The target is an ApeI dehydratase-like domain-containing protein from Desulfobacterales, possibly a single domain of a longer protein. The binder is an 84-residue minibinder. Every structure and binding outcome described here is computed; none is measured.

Target sequence: MQEINKSMYDLSESPEGNITARFIFPPDFSGFKGHFPGRPVLPGVCKIQAVIAMIEKWHKKNVCLMEISMAKFFAPVCDNQEIIISSGKLDKVSDGTKIRASVTSGGKKIAELQLKLSVR

Starting design: ELSEEEIEAFQEFAKLVFSAVDPEFGDLDMKIRPIGPNEVELTISDDEGNTRTERLRLSEMADLSPEEINRLIEQMYEGLLPEQ

In silico complex, binder last:
């Protein structure tokens, strides 16, 4: 999680009122280790963790993943490839809130996620 | 209502699944939902409405290698059904 935060920049609110941030994962990012030999590809779990990290930083609250309601992956992410993550805001602070998030790169879909989150 | 320990076990399973198998390049949906103290529901769906659901014991999944997890998911993908 801390390594993922180091890859996050330009955290802001989009024109649509969503939370957005950019991420670039360097070649030595631990998530590439063993995934896959000779072809670094960002694991799906790291995309999910990045969404959570973005939400935590925006709200300045710790967040717990309660359920993966939907995870759909369209394209891989390589080392040094910039992605943009966009998500809804937390509506409630105590019980699980369903958050929809998208991951894009160069205007193309990378992933769509729906996560159930609660505030610690 | 799940305890903190049960939520952590779910999170470790989810981490294992999405680290071992990344369903890239597909119109395949994955859902992971905790349904009990030692039980998780894993659902795989495609864009045509075909779905496959397995109810798994977290304690048993913790004993599996990444290759065994990958094989489970591949078998679920091959066994997709038009309903349920």
């Amino acid at each position: 999680m801390q390594e993922i935060n180091k890859s996050m920049y330009d955290l802001s609110e989009s024109p649509e009122g969503n939370i957005t941030a950019r991420f670039i994962f360097p070649p030595d990012f631990s998530g590439f280790k063993g995934h896959f030999p000779g072809r670094p590809v960002l694991p799906g779990v790291c995309k999910i963790q990045a969404v959570i990290a973005m939400i935590e930083k925006w709200h300045k609250k710790n967040v717990c993943l309660m359920e993966i309601s939907m995870a759909k992956f369209f394209a891989p992410v390589c080392d040094n490839q910039e992605i943009i993550i966009s998500s809804g805001k937390l509506d409630k602070v105590s019980d699980g809130t369903k958050i929809r998030a998208s991951v894009t790169s160069g205007g193309k879909k990378i992933a769509e996620l729906q996560l159930k989150l609660s505030v610690r | 209502e799940l305890s903190e320990e049960e939520i952590e076990a779910f999170q470790e399973f989810a981490k294992l699944v999405f680290s071992a198998v990344d369903p890239e390049f597909g119109d395949l949906d994955m859902k992971i939902r905790p349904i009990g103290p030692n039980e998780v529901e894993l659902t795989i769906s495609d864009d045509e409405g075909n779905t496959r659901t397995e109810r798994l014991r977290l304690s048993e999944m913790a004993d599996l290698s990444p290759e065994e997890i990958n094989r489970l998911i591949e078998q679920m993908y091959e066994g997709l059904l038009p309903e349920q």

In the starting model, the binder covers the target with its first helix and first strand. On the helix, Ile7 and Phe10 rest against the target strand segment Leu65 to Glu67, Gln11 hydrogen-bonds through its side chain to the backbone of Leu65, and Phe18 fills a pocket formed by Val45, Ile48, Ile68, Ala71 and Phe73. On the strand, Met30 and Ile32 pair backbone to backbone with the target's Ala71 and Ile68. Lys31 lies on Ser69, Arg33 and Pro34 lie along Glu67, and Asp47, in a loop, forms a salt bridge with Lys72. Each variant below is compared with the template, meaning the best design so far.

The predicted call for F10W, against the starting design as template, is that binding is down. Phe10 sits mid-helix, its ring against the target's Leu65, Met66 and Glu67. With tryptophan there, the model does not settle on a placement it trusts, so no new contacts can be read. Tryptophan is also aromatic but larger, and the likely problem is fitting that bulk into a space that holds phenylalanine. The template is unchanged.

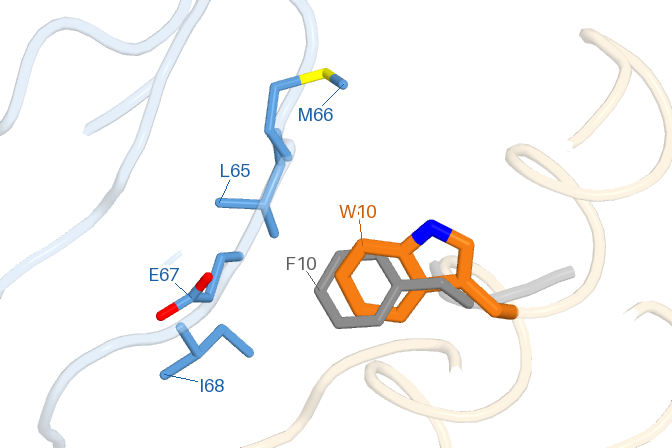
Close-up of F10W with target residues Leu65, Met66, Glu67 and Ile68; the old side chain is gray, the new one orange and the target blue. In every panel, a dashed line is a polar contact in that particular model; a bond that most other predictions lack is treated as absent in the text.

The predicted effect of K31Q on binding is detrimental. Lys31 is on the first strand, where its side chain lies over the target's Ser69. The glutamine version has no reliably modelled interface, so the fate of that contact is unknown. Glutamine stays polar but gives up the positive charge, which may matter beside a target strand that carries Glu67. Lysine stays in the template.

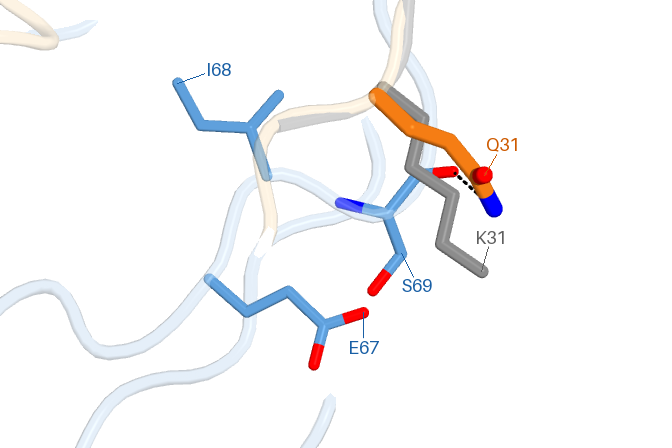
Close-up of K31Q with target residues Glu67, Ile68 and Ser69.

Following D29S, binding to the target is predicted to be greatly enhanced. Asp29 starts the first strand and only grazes the target's Met70, Ala71 and Lys72; Ser29 touches Met70 and Ala71 just as lightly. Elsewhere, the binder's Gly26 gains a backbone-to-backbone hydrogen bond with Phe73. Removing a negative charge from beside Met70 and Ala71 may help, but these small contact changes do not fully explain so large a gain. Ser29 enters the template.

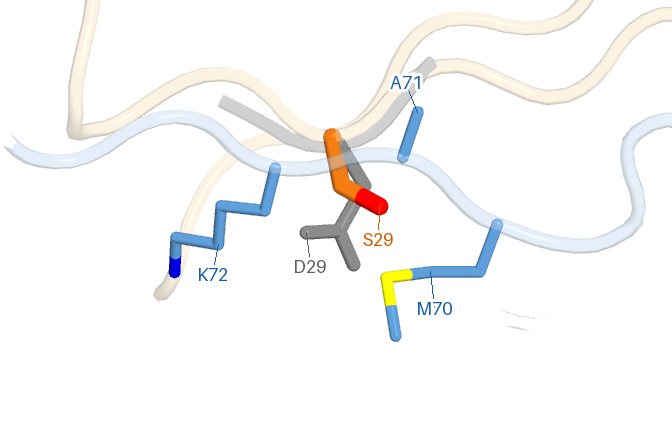
Close-up of D29S with target residues Met70, Ala71 and Lys72.

K31L likely makes the binder a looser one than the new template, by prediction. Leu31 still lies on the target's Ser69, as Lys31 does. Around it, Pro34 loses its contact with Glu67, and Pro23 moves from Val41 to Pro76. Leucine, like glutamine, lacks lysine's positive charge, and that shared loss is a plausible reason for both results. Lys31 remains.

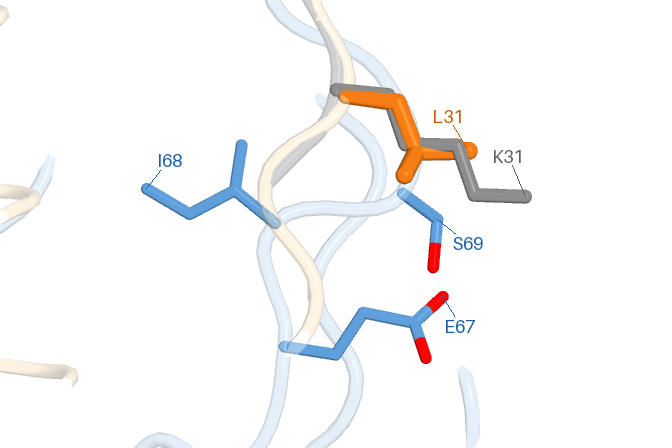
Close-up of K31L with target residues Glu67, Ile68 and Ser69.

Probably, F10Y, F18Y and I32W together leave the binder binding the target far less tightly, the model predicts. In the template, Phe10 covers Leu65, Met66 and Glu67, Phe18 occupies the pocket lined by Val45, Ile48, Ile68, Ala71 and Phe73, and Ile32 pairs with the backbone of Ile68. No dependable arrangement replaces these contacts. The changes add polar hydroxyls at two phenylalanines and bulk at the isoleucine, but this variant cannot say which does the harm. None is kept.

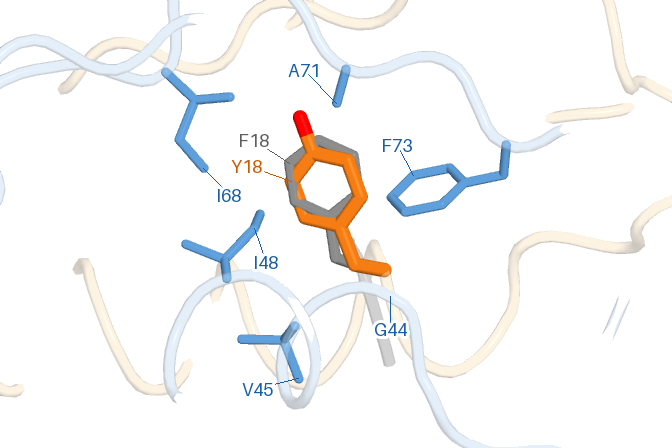
Close-up of F18Y, from the triple change, with target residues Gly44, Val45, Ile48, Ile68, Ala71 and Phe73.

For Q11N, the predicted call is flat: binding is about the same. Gln11 lies on the helix, one residue after Phe10, and its side chain hydrogen-bonds to the backbone of the target's Leu65. Asn11 makes the same bond. Both side chains end in an amide, which probably explains why the shorter one serves as well. The template keeps glutamine.

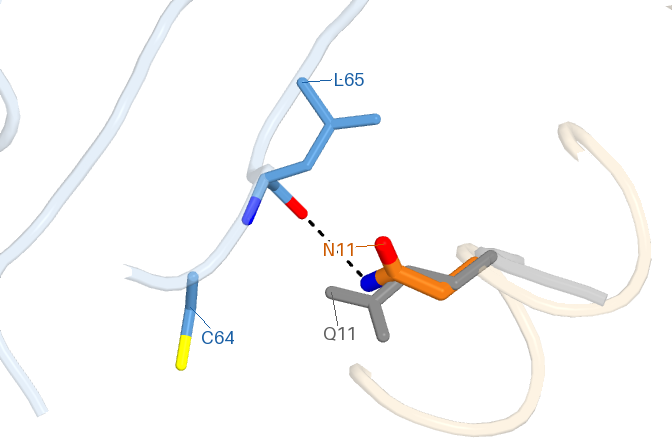
Close-up of Q11N with target residues Cys64 and Leu65.

The predicted effect of F10M, G26A and M30F together on binding is neutral. Met10 still covers Leu65, Met66 and Glu67 and also reaches Ile68. Ala26, in the loop before the strand, trades Gly26's backbone bond with Phe73 for packing on Phe74, while Phe30 keeps the backbone pairing with Ala71. Gln11 loses its bond to Leu65, and Asp22 gains one from its side chain to the backbone of Gly44. These gains and losses may offset each other; the individual effects stay hidden. The template does not change.

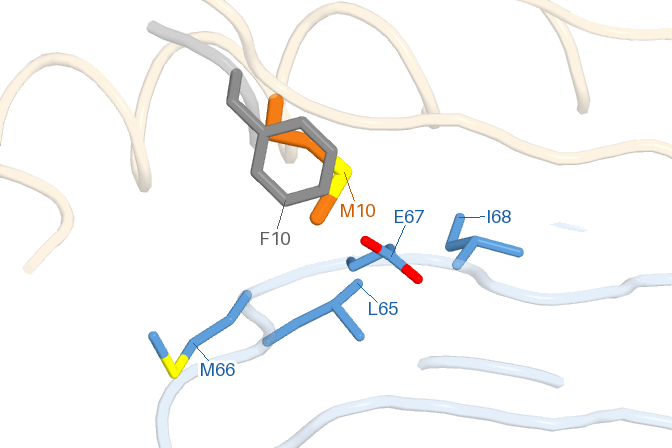
Close-up of F10M, from the triple change, with target residues Leu65, Met66, Glu67 and Ile68.

Following I32V, binding to the target is predicted to be reduced. Ile32 is in the middle of the first strand, bonded backbone to backbone with the target's Ile68, and Val32 preserves that bond. Ser29 gains a contact with Lys72, while Pro23 loses Val41. Valine is hydrophobic too but one carbon smaller, so the likeliest cost is a less complete fill beside Ile68. Isoleucine stays.

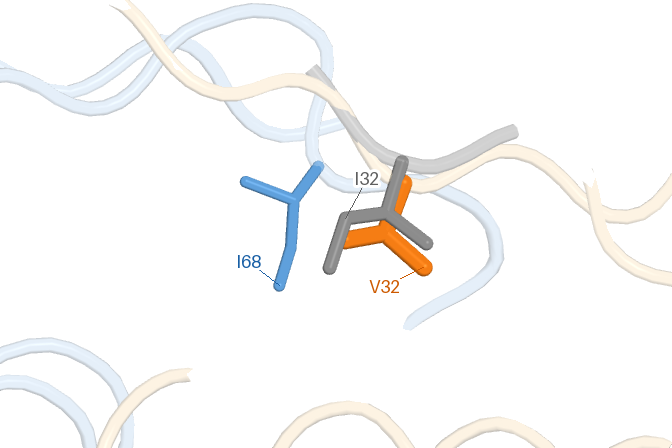
Close-up of I32V with target residue Ile68.

E24A, G26A and E39L together likely make the binder neither tighter nor looser than the template, by prediction. Glu24, near the end of the helix, rests on the target's Pro76, and Ala24 loses that contact. Ala26 again exchanges the backbone bond with Phe73 for packing on Phe74. Position 39, on the second strand, has no steady target contact before or after. The contact at Glu24 therefore seems dispensable in this combination. The template carries on as before.

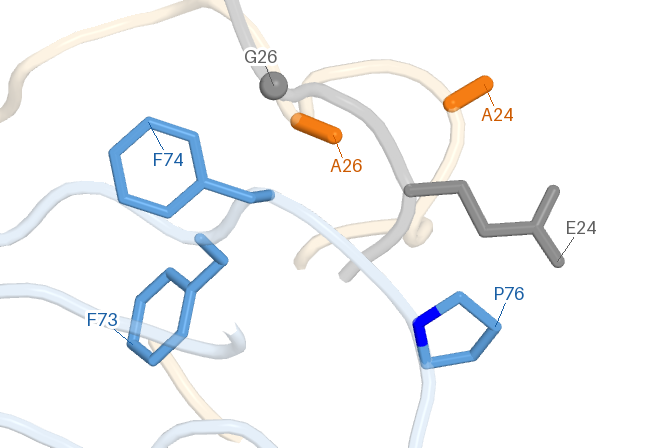
Close-up of G26A and E24A, from the triple change, with target residues Phe73, Phe74 and Pro76.

Probably, G26A alone leaves the binder binding the target just as tightly, according to the model. The swap at this loop position is now isolated: glycine's backbone bond with Phe73 goes, and alanine's small methyl group packs on Phe74 instead. One modest contact appears to pay for the other. Gly26 stays in the template for now.

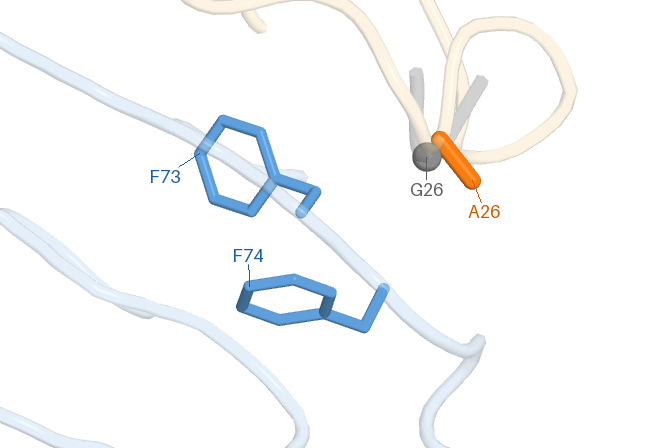
Close-up of G26A with target residues Phe73 and Phe74.

The predicted call for I7Y, F10Q and R33N together is that binding is down sharply. In the template, Ile7 rests on Met66, Phe10 on Leu65, Met66 and Glu67, and Arg33 on Glu67. The model offers no trustworthy interface for the variant. F10Q puts a polar side chain where a hydrophobic one sits, and R33N removes a positive charge beside Glu67; either could contribute, but the changes are not separated. All three are dropped.

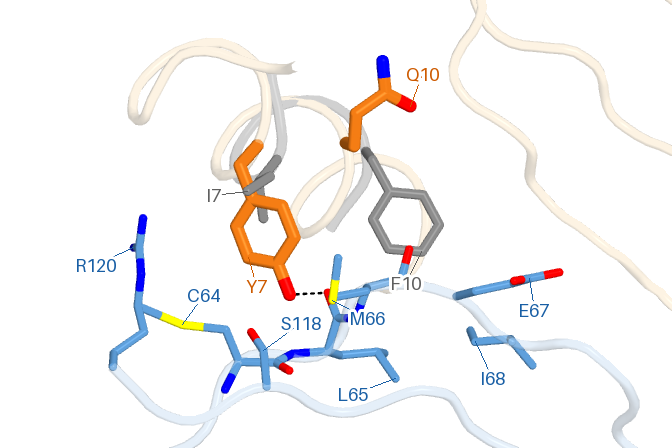
Close-up of I7Y and F10Q, from the triple change, with target residues Cys64, Leu65, Met66, Glu67, Ile68, Ser118 and Arg120.

The predicted effect of I32K on binding is strongly detrimental. Ile32 is the strand residue paired with the target's Ile68, and with lysine in its place the modelled complex is no longer reliable. A charged side chain is poorly suited to a position facing isoleucine, which is the probable reason. The template keeps Ile32.

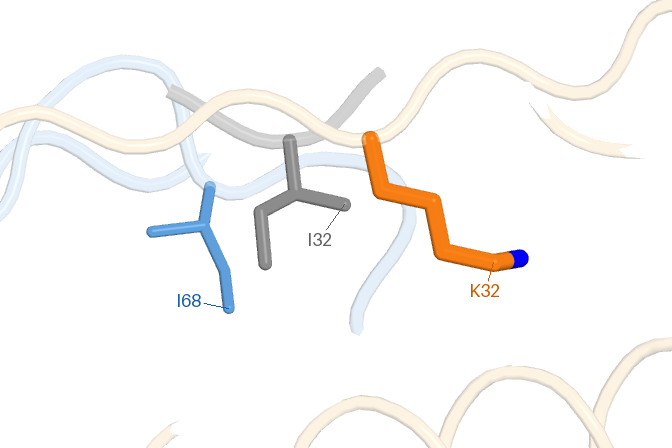
Close-up of I32K with target residue Ile68.

Following F18Y, binding to the target is predicted to be greatly reduced. Tyr18 still touches everything Phe18 does: Gly44, Val45, Ile48, Ile68, Ala71 and Phe73. Its backbone keeps the bond to Gly44 but loses the one to Val45, a loss also seen in the neutral F10M, G26A and M30F variant. The added hydroxyl, a polar group in a largely hydrophobic pocket, is the likelier culprit. Phenylalanine remains.

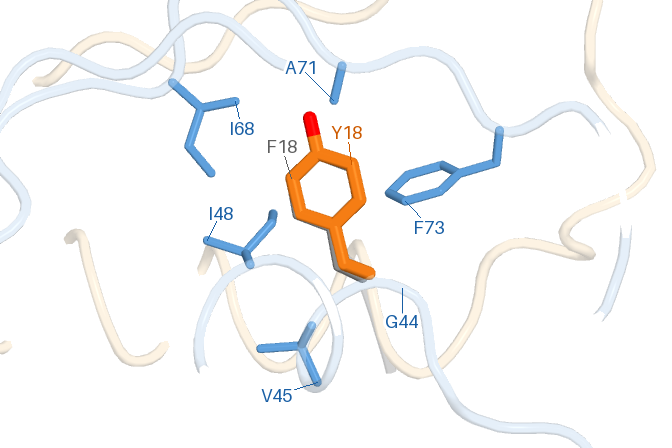
Close-up of F18Y with target residues Gly44, Val45, Ile48, Ile68, Ala71 and Phe73.

G26A, M30F and K31R together likely make the binder a tighter one than the template, by prediction. Ala26 packs on Phe74 in place of the backbone bond with Phe73, Phe30 keeps its backbone pairing with Ala71, and Arg31 lies on Ser69 as Lys31 does. Pro23 loses Val41. G26A is neutral alone, so the gain probably involves M30F, K31R or the combination. Arginine does retain the positive charge that K31Q and K31L remove. All three changes join Ser29 in the template.

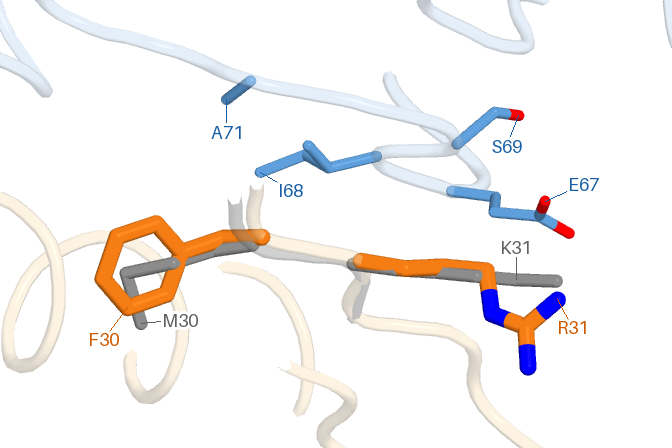
Close-up of M30F and K31R, from the triple change, with target residues Glu67, Ile68, Ser69 and Ala71.

Probably, F18Q leaves the binder binding the target much less tightly, the model predicts. Phe18 touches Gly44, Val45, Ile48, Ile68, Ala71 and Phe73 and bonds through its backbone to Gly44. Gln18 retains only Val45, Ile48 and Phe73, and the backbone bond is gone. Nearby, Phe10 loses Leu65 while Gln11 gains it. A polar, non-aromatic side chain likely fills this hydrophobic pocket poorly. Phe18 stays.

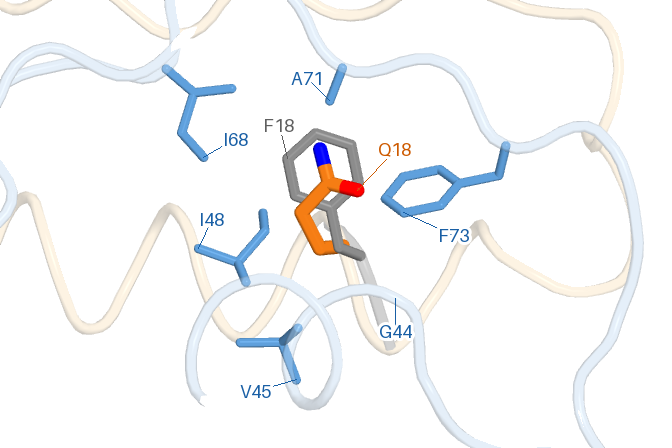
Close-up of F18Q with target residues Gly44, Val45, Ile48, Ile68, Ala71 and Phe73.

For R31L, R33E and D47E together, the predicted call is down, and by a wide margin. The template has Arg31 on Ser69, Arg33 on Glu67 and Asp47 in a salt bridge with Lys72. No credible pose emerges for the variant. R33E places a negative charge near the target's own Glu67, and R31L removes a positive one, so charge is a reasonable suspect, though the shares cannot be divided. The template stands.

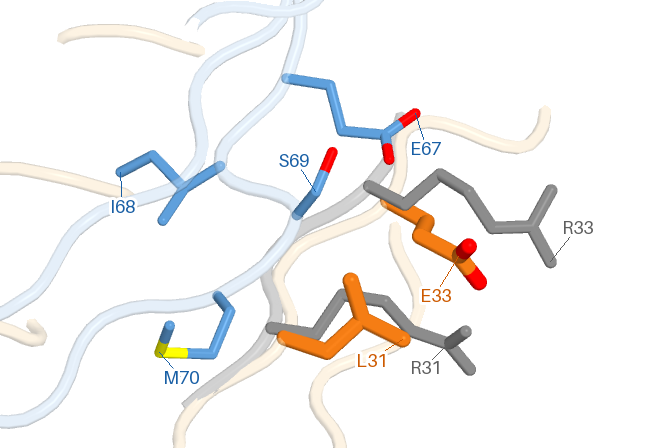
Close-up of R31L and R33E, from the triple change, laid onto the earlier design's pose, with target residues Glu67, Ile68, Ser69 and Met70.

The best design overall therefore carries G26A, D29S, M30F and K31R, and it is predicted to bind far better than the starting design. Its modelled interface keeps the original helix and strand contacts and includes salt bridges from Glu4 to Arg120 and from Asp22 to Lys47.

Final design: ELSEEEIEAFQEFAKLVFSAVDPEFADLSFRIRPIGPNEVELTISDDEGNTRTERLRLSEMADLSPEEINRLIEQMYEGLLPEQ

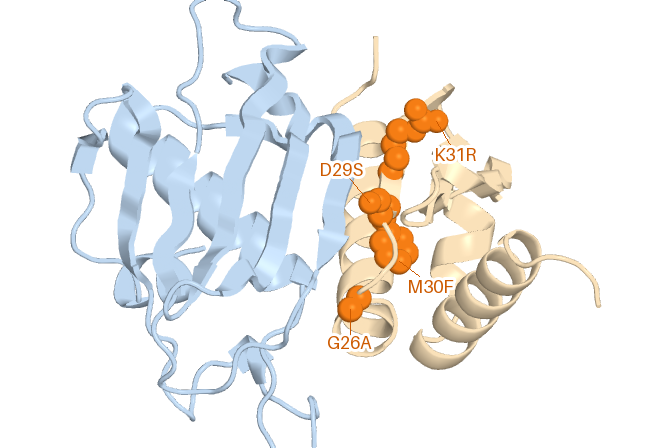
The whole final complex, with the target in pale blue, the binder in pale orange and the side chains that differ from the start as orange spheres.

Taken together, the predictions favor a binder that presents a hydrophobic helix face and a pairing strand to this target. Position 18 is the most demanding: the pocket around Val45, Ile48, Ile68, Ala71 and Phe73 favors phenylalanine, and even tyrosine's one hydroxyl is costly. Position 32, beside Ile68, favors isoleucine; valine is worse and lysine far worse. Position 10 favors a hydrophobic side chain that fits over Leu65 and Met66. Phenylalanine serves, methionine is tolerated in a combination, and tryptophan is worse. Position 11 needs a side-chain amide, long or short.

Along the strand, position 31 favors a positive charge over glutamine or leucine, with arginine appearing only within a favorable group. Serine is much preferred to aspartate at position 29, for reasons the contacts leave partly open. Position 26 accepts glycine or alanine. Keeping Ile7, Arg33 beside Glu67 and Asp47 opposite Lys72 is the cautious choice, since their replacements were tried only in groups that failed. Above all, the predictions advise against polar or charged groups in the pocket at 18 or against Ile68, and against giving up positive charge at position 31.